Side-chain replacements in an antibody against a DUF2795 protein

The target is a DUF2795 domain-containing protein from Pseudonocardiaceae, possibly a single domain of it: MVSVVINVDSMAGAVPVTRFEILDAVEGAFVRRPVTKSELLESARDAGARVELLATLNRLRDRRFSNARDLWADLEDVPVDR

The starting antibody Fv, numbered sequentially along each chain: VH: QVQLQESGPGLVKPSETLSLTCTVSGGSISSRGSSWGWIRQPPGKGLEWIGSIYPNGNALYNPSLKSRVTISVDTSKNQFSLKMNSMTAADTAVYYCARVSSLTVSSSGYTYPHAFVYWGQGTLVTVSS VL: QSALTQPPSVSGAPGQRVAISCTGSSANTDGSYIVHWYQQLPRTAPKLLIYGNRNRASGVPDRFSGSQSGTSASLVITGLQPEDEADYFCQSIDLNTTLRVFGTGTKVTVL

Folding the sequences together gives this model.
Amino acid sequence: MVSVVINVDSMAGAVPVTRFEILDAVEGAFVRRPVTKSELLESARDAGARVELLATLNRLRDRRFSNARDLWADLEDVPVDR
Amino acid sequence: QVQLQESGPGLVKPSETLSLTCTVSGGSISSRGSSWGWIRQPPGKGLEWIGSIYPNGNALYNPSLKSRVTISVDTSKNQFSLKMNSMTAADTAVYYCARVSSLTVSSSGYTYPHAFVYWGQGTLVTVSS
Amino acid sequence: QSALTQPPSVSGAPGQRVAISCTGSSANTDGSYIVHWYQQLPRTAPKLLIYGNRNRASGVPDRFSGSQSGTSASLVITGLQPEDEADYFCQSIDLNTTLRVFGTGTKVTVL
Repeated sequence: MVSVVINVDSMAGAVPVTRFEILDAVEGAFVRRPVTKSELLESARDAGARVELLATLNRLRDRRFSNARDLWADLEDVPVDR
Repeated sequence: QVQLQESGPGLVKPSETLSLTCTVSGGSISSRGSSWGWIRQPPGKGLEWIGSIYPNGNALYNPSLKSRVTISVDTSKNQFSLKMNSMTAADTAVYYCARVSSLTVSSSGYTYPHAFVYWGQGTLVTVSS
Repeated sequence: QSALTQPPSVSGAPGQRVAISCTGSSANTDGSYIVHWYQQLPRTAPKLLIYGNRNRASGVPDRFSGSQSGTSASLVITGLQPEDEADYFCQSIDLNTTLRVFGTGTKVTVL
């Protein structure tokens, strides 16, 4: 119940997640295509992604992704840069 | 401080395969948050990214070269390598290896990926005739 | 695919200001454009100079600055020094294809 508290993305003072940060964490997963949501999350965990980034990726639809462009359709609110 | 050094032949015959190795010192090739890249520069011309590899062996390639390029990593030797098949005179260039990192702005915490932060000195590869 | 467009050369006398443009067809959905800049002194490897449009790499003098507007980025050198004579390359990342694309390069000549 506590984590309700503070959504990982809404932790006070946290740096906003950007599309460049996501790309850095998951682009390696696209060596095999298509890529599932689970594979993207695993790639990000292996890269040491912070909890806010993992929470953002968790908003992806449970579908297949053929390239990085497919991510942005599910994450329209995530800025390219600050 | 991380240092990179390219090694391999300086002369390759047309249609043959180029094989280069980059030896990393002063740091581990398995360092989290880094990938390792190959870039080339024809004499007097600009820079072209060939590809980059992560410590786990996943590699991304420039699509224009992908069909004839393989990048590999040997973590036990702290090295990564480039093989490029079917060399032609157009492939004559200085070949650089580099460490690719995300850089964080200390005042904001934002990160900017894909920076080629540390470069080897480069090795000239000439494809004869 | 396409290299980013830079002027082939610019020149200035010591103490003057020079500016180098870097222009590409933007791949970012909001029209933003993030570049890194590299300095390549004669017969040496490139060195990271500015990252994320405007952040100087360690040890880079504050006479080097960078900015971005639309699909164009700019590197500015104020107080030009003889040691700034070099080639300068921009580099962007394509968010949709994960390409690393370099600019065509600009030779800075100090008169």

All structures and effects on binding here are computed from a model's assessment of the interface, not measured.

Step 1. Heavy-chain L103A in CDR-H3 and light-chain S32N in CDR-L1 together rank far higher than the starting design. L103 has no stable contact, whereas A103 fits against target E21 and D24 and hydrogen-bonds to D24 through the backbone. S32 only grazes target V80, while the longer amide of N32 hydrogen-bonds to target R19. The pose shifts, and heavy-chain V105 reaches target V15 and R50. Either replacement could be responsible, and both enter the reference, the best design so far.

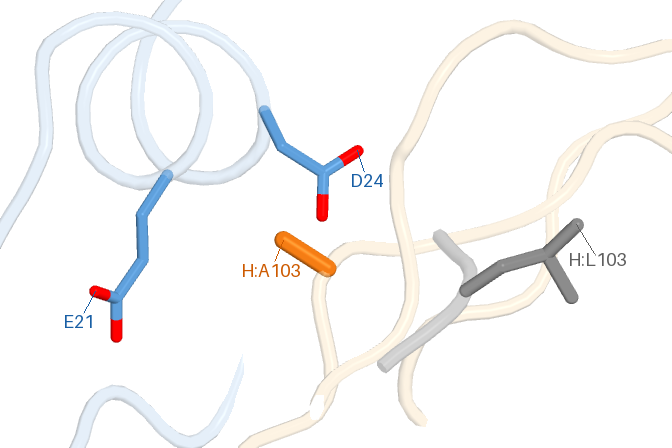
Heavy-chain L103A near target E21 and D24, with the old binder laid onto the new pose, the old side chain gray, the new one orange and target residues blue. The close-ups each come from a single predicted structure, whose polar contacts are dashed; the text counts only contacts that most of the models share.

Step 2. With heavy-chain A115F in CDR-H3, the modelled interface deteriorates. The alanine has no lasting contact, and the phenyl ring finds target V4. However, the antibody moves, and heavy-chain A103 loses its contact with target E21 and its hydrogen bond to D24. The added bulk seems to disturb more than it contributes, and the reference is unchanged.

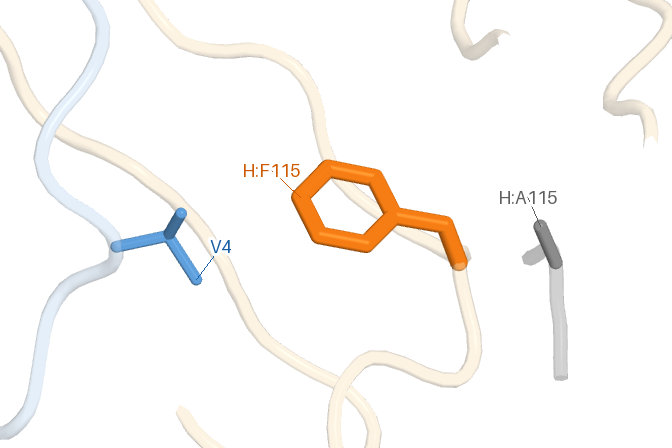
Heavy-chain A115F with target V4.

Step 3. Heavy-chain S102V, also in CDR-H3, is predicted to diminish binding. Both side chains merely brush target D24, but light-chain N32 loses its hydrogen bond to target R19 and light-chain R54 its salt bridge to target D81. A branched, nonpolar group may suit this acidic neighborhood less well than a hydroxyl, though that hardly explains such distant losses. Serine stays.

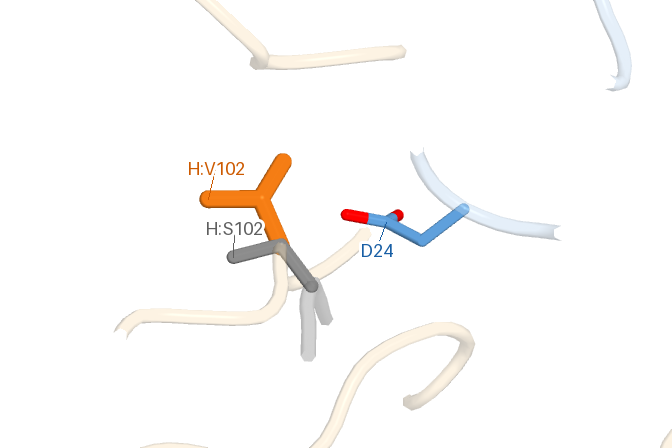
Heavy-chain S102V beside target D24.

Step 4. Heavy-chain Y54N in CDR-H2 leaves the ranking about level. The tyrosine hydrogen-bonds to target E27 and lies against E27 and G28, whereas the shorter asparagine holds no steady contact. Heavy-chain N58 also lets go of target G28 and V31, while heavy-chain A103 gains target F20. These CDR-H2 contacts may therefore matter less than they appear to. The reference keeps Y54.

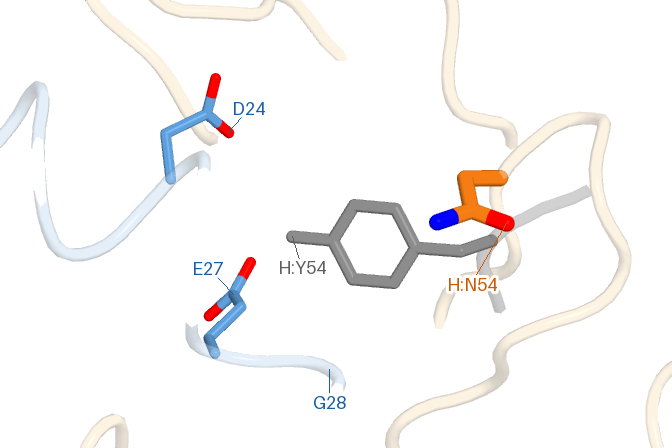
Heavy-chain Y54N with target D24, E27 and G28.

Step 5. A design combining heavy-chain Y112L in CDR-H3 with light-chain L95A in CDR-L3 is predicted to bind more weakly. Leucine lacks the hydroxyl of Y112 and loses the hydrogen bond to target D81. L95 spans target R19, F20, L23, W72 and V80, of which alanine retains only F20 and W72, along with the backbone hydrogen bond to W72. Either the lost polar bond or the thinner hydrophobic cover could be the cause, and neither replacement is kept.

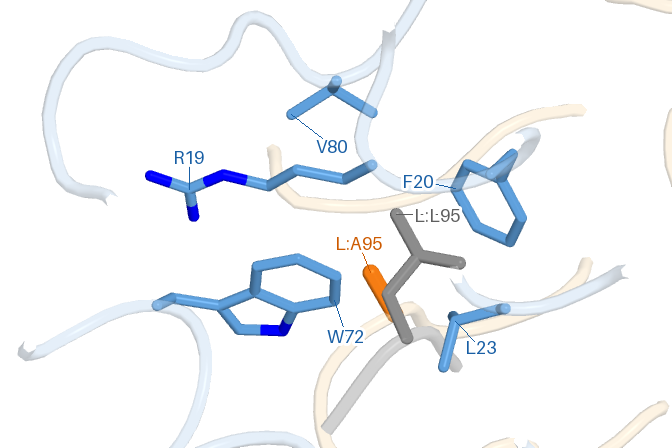
Light-chain L95A with target R19, F20, L23, W72 and V80.

Step 6. Light-chain Y33R in CDR-L1 and light-chain R100Y in CDR-L3 rank far lower as a pair, and the model cannot place the antibody with confidence. In the reference, Y33 only skims target V80, while R100 forms a salt bridge with target E27. A neutral tyrosine cannot supply that charge pairing, which is a plausible cause, but the new arginine may also interfere. Both are discarded.

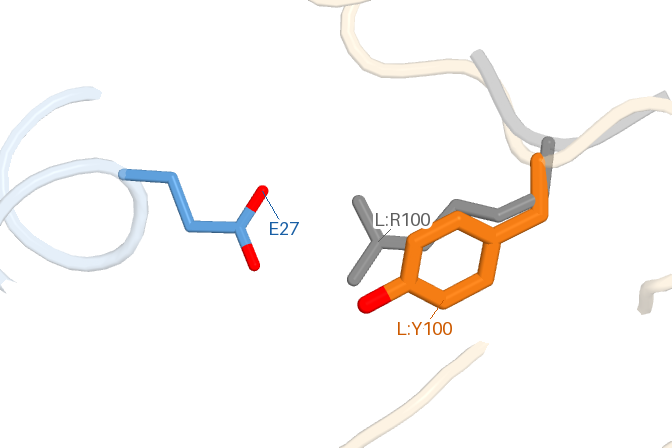
Light-chain R100Y near target E27, with the variant laid onto the earlier design's pose.

Step 7. The modelled interface improves with heavy-chain F116H in CDR-H3. Neither ring makes steady contact with the target, so the effect is probably indirect, perhaps through the seating of the loop. In the shifted pose, heavy-chain R32 hydrogen-bonds to the backbone of target R45, heavy-chain S101 bonds to target D24, and light-chain H36 meets target F20. Heavy-chain A103 gives up target E21 and D24. H116 joins the reference.

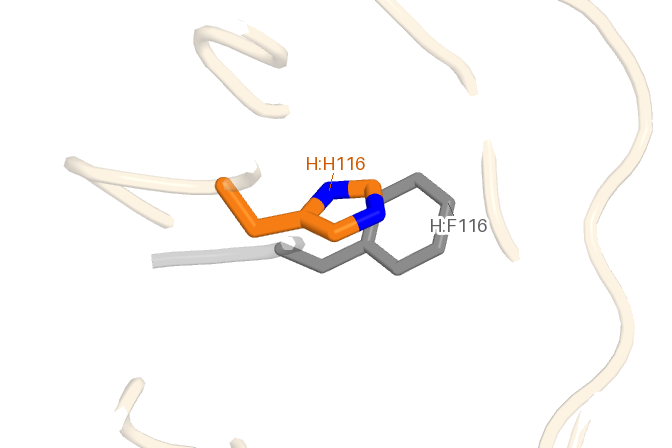
Heavy-chain F116H, with no target residue close enough to be drawn.

Step 8. Pairing heavy-chain R32L in CDR-H1 with light-chain G52P in CDR-L2 makes the design rank far worse, with no reliable binding orientation. R32 hydrogen-bonds to the backbone of target R45 and D46 at a helix end and rests against G48, and a leucine side chain cannot donate such bonds. G52 sits just within reach of target F20 and D81, where proline would restrict the loop's backbone. The two effects cannot be separated, and the reference stands.

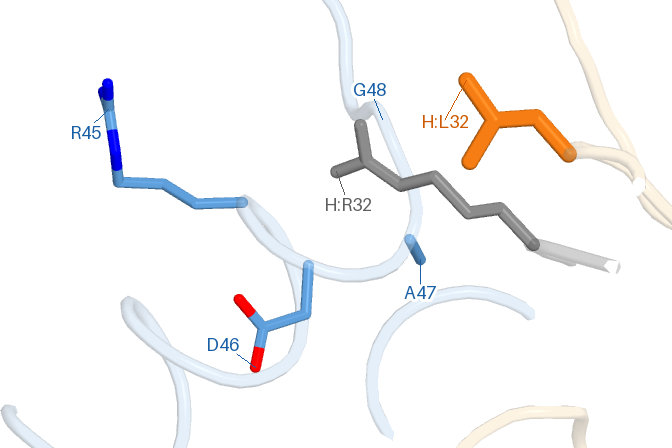
Heavy-chain R32L with target R45, D46, A47 and G48.

Step 9. Light-chain N32Y is predicted to diminish binding sharply. The asparagine's hydrogen bond to target R19 gives way to contact between the tyrosine and target V80. The pose shifts, undoing the gains of heavy-chain R32, heavy-chain S101 and light-chain H36 from step 7. This position appears to prefer a compact amide that reaches R19 over a large ring, so N32 remains.

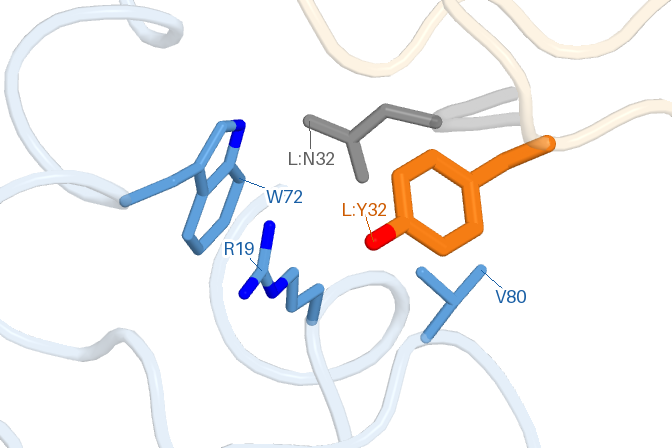
Light-chain N32Y with target R19, W72 and V80.

Step 10. After light-chain R54L in CDR-L2, the modelled interface deteriorates greatly. The arginine forms a salt bridge with target D81 and lies along R82, at the target's C-terminus. Leucine, shorter and uncharged, holds on to neither, and the antibody changes position. Charge pairing with this acidic spot is likely an important anchor, and R54 is retained.

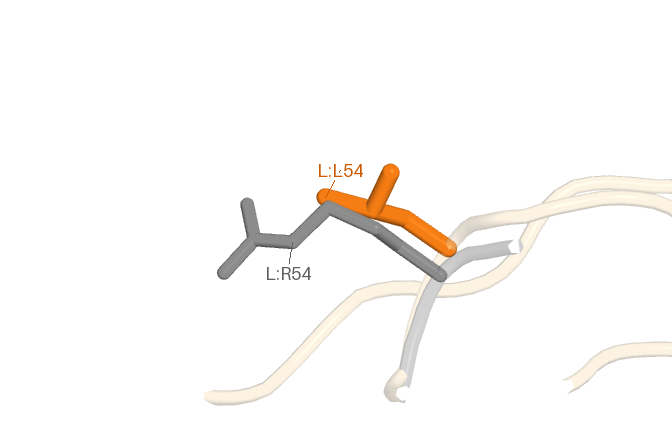
Light-chain R54L, with the old binder laid onto the new pose and no target residue close enough to be drawn.

Step 11. Light-chain I93L and T98A, both in CDR-L3, together rank lower. L93 reaches target F20 and L23, which I93 does not steadily touch, and A98 keeps the threonine's contact with L23. Elsewhere, heavy-chain Y110 gains target V15 and R82, but hydrogen bonds from heavy-chain S101 to target D24 and from light-chain N96 to target R69 disappear. Extra hydrophobic contact is thus no guarantee of a better rank. Neither replacement is isolated, and neither is carried forward.

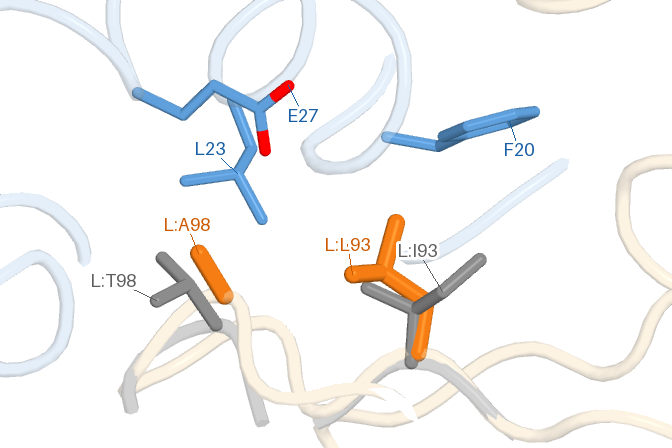
Light-chain I93L and T98A with target F20, L23 and E27.

Step 12. The variant with light-chain N53A in CDR-L2 is predicted to bind much more weakly. Alanine removes the amide that hydrogen-bonds to target D81, and as the pose shifts, neighboring light-chain R54 loses its salt bridge to the same aspartate. A new salt bridge between light-chain D30 and target R69 does not compensate. N53 and R54 probably grip D81 as a unit, and the reference keeps both.

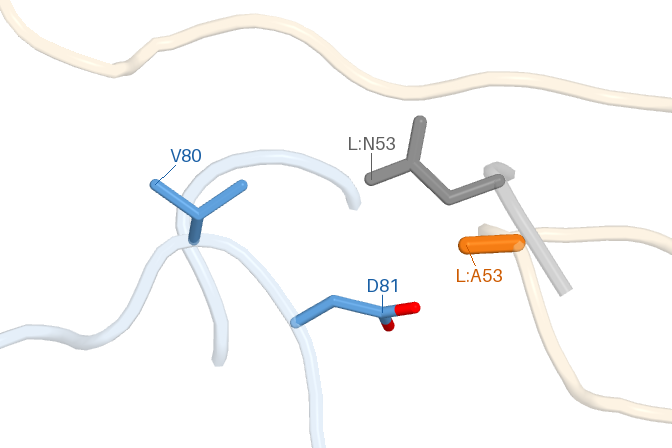
Light-chain N53A with target V80 and D81.

Step 13. Heavy-chain Y112E is predicted to boost binding. In the current reference, the tyrosine no longer bonds to target D81 and only grazes V15 and E21. Glutamate instead forms a salt bridge with target R82, while light-chain R54 gains a hydrogen bond to the R82 backbone and heavy-chain Y110 meets target V15. Complementary charge, which the leucine of step 5 also lacks, likely outweighs the loss of the bond from heavy-chain S101 to target D24. E112 enters the reference.

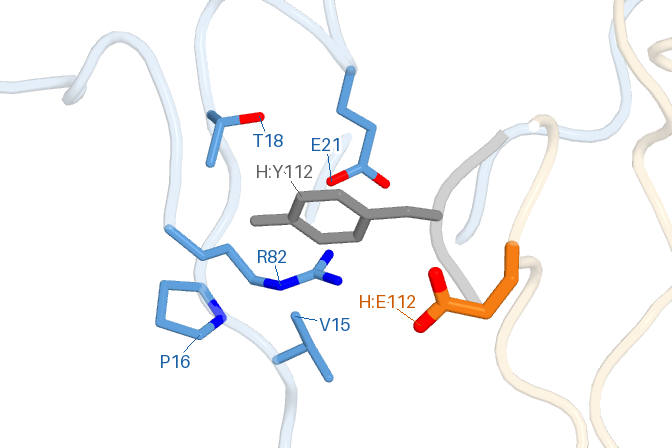
Heavy-chain Y112E with target V15, P16, T18, E21 and R82.

Step 14. Light-chain I34E in CDR-L1 ranks far worse, and the model finds no convincing arrangement for the complex. The isoleucine lies against the ring of target F20. Glutamate would put a negative charge beside that nonpolar surface and near acidic target D81, which probably explains why an acid fares so differently here than in step 13. I34 stays.

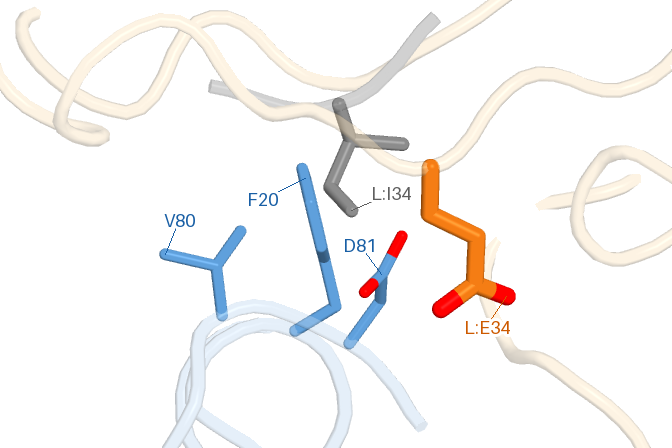
Light-chain I34E with target F20, V80 and D81.

Step 15. With light-chain R54K, the design ranks lower, though the drop is milder than with leucine in step 10. Lysine preserves the hydrogen bond to the backbone of target R82 and lies against that residue, but the salt bridge to D81 is gone. Positive charge alone seems insufficient, as arginine's broad guanidinium group can engage both residues at once. The reference keeps arginine.

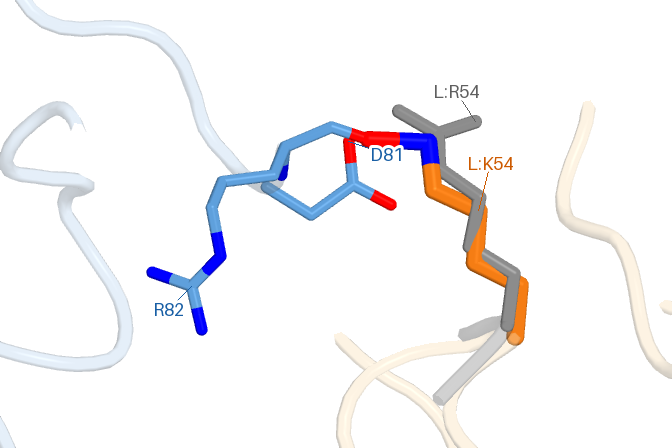
Light-chain R54K with target D81 and R82.

Step 16. Heavy-chain S101P in CDR-H3 makes no clear difference to predicted binding. Serine now only brushes target D24, and proline brushes D24 and F20. As the pose shifts, heavy-chain H114 loses its hydrogen bond to D24, but heavy-chain S102 and Y54 each gain one, the latter to the D24 backbone. The exchanges appear to balance, and S101 remains.

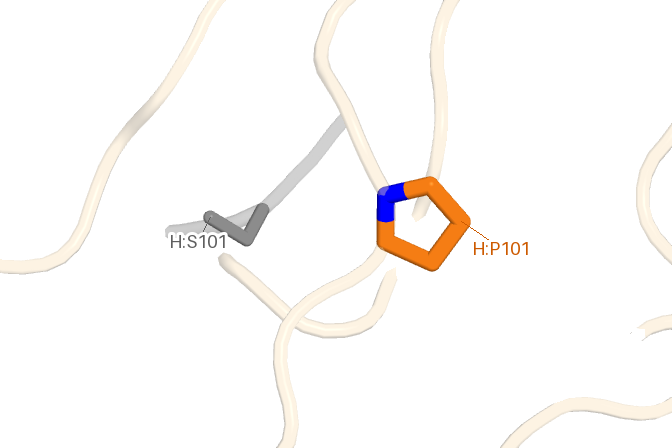
Heavy-chain S101P, with the old binder laid onto the new pose and no target residue close enough to be drawn.

Step 17. The modelled interface deteriorates when heavy-chain H114V is made in CDR-H3. Histidine lies against target F20 and D24 and hydrogen-bonds to D24, while valine engages neither, and nothing takes over the bond. A polar ring seems well suited to this meeting of aromatic and acidic residues, so H114 is kept.

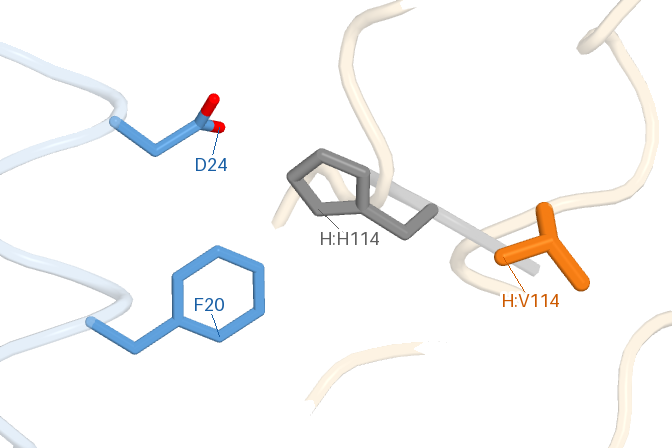
Heavy-chain H114V with target F20 and D24.

The best design overall is the reference from step 13, which ranks far higher than the start and has a confidently predicted interface. It carries heavy-chain L103A, Y112E and F116H, and light-chain S32N.

Its sequence is: VH: QVQLQESGPGLVKPSETLSLTCTVSGGSISSRGSSWGWIRQPPGKGLEWIGSIYPNGNALYNPSLKSRVTISVDTSKNQFSLKMNSMTAADTAVYYCARVSSATVSSSGYTEPHAHVYWGQGTLVTVSS VL: QSALTQPPSVSGAPGQRVAISCTGSSANTDGNYIVHWYQQLPRTAPKLLIYGNRNRASGVPDRFSGSQSGTSASLVITGLQPEDEADYFCQSIDLNTTLRVFGTGTKVTVL

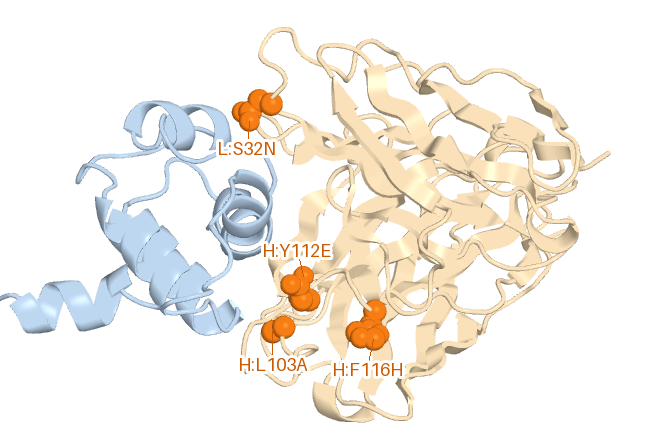
The whole final complex, with the target pale blue, the binder pale orange and the side chains that differ from the start as orange spheres.

The predictions favor a binder that matches the target's C-terminus with specific polar groups. Target D81 is best served by an amide at light-chain 53 and arginine at light-chain 54, and target R82 by an acid at heavy-chain 112. Along the helix running from target R19 to V31, they favor a compact amide at light-chain 32 for R19, a hydrophobic side chain at light-chain 34 for F20, and histidine at heavy-chain 114 for F20 and D24. Histidine is also preferred to phenylalanine at heavy-chain 116, although it has no steady target contact.

Evidence from paired replacements is less certain, but it supports alanine at heavy-chain 103, leucine at light-chain 95 against target L23 and W72, arginine at light-chain 100 for target E27, and arginine at heavy-chain 32 for the backbone of target R45. Heavy-chain 54 and 101 tolerate the replacements tried.

The predictions argue against stripping the polar groups that hold target D81, placing an acid at light-chain 34, adding large rings at light-chain 32 or heavy-chain 115, and putting valine at heavy-chain 102 or 114. A new contact is worth having only if the rest of the modelled interface does not lose more in exchange.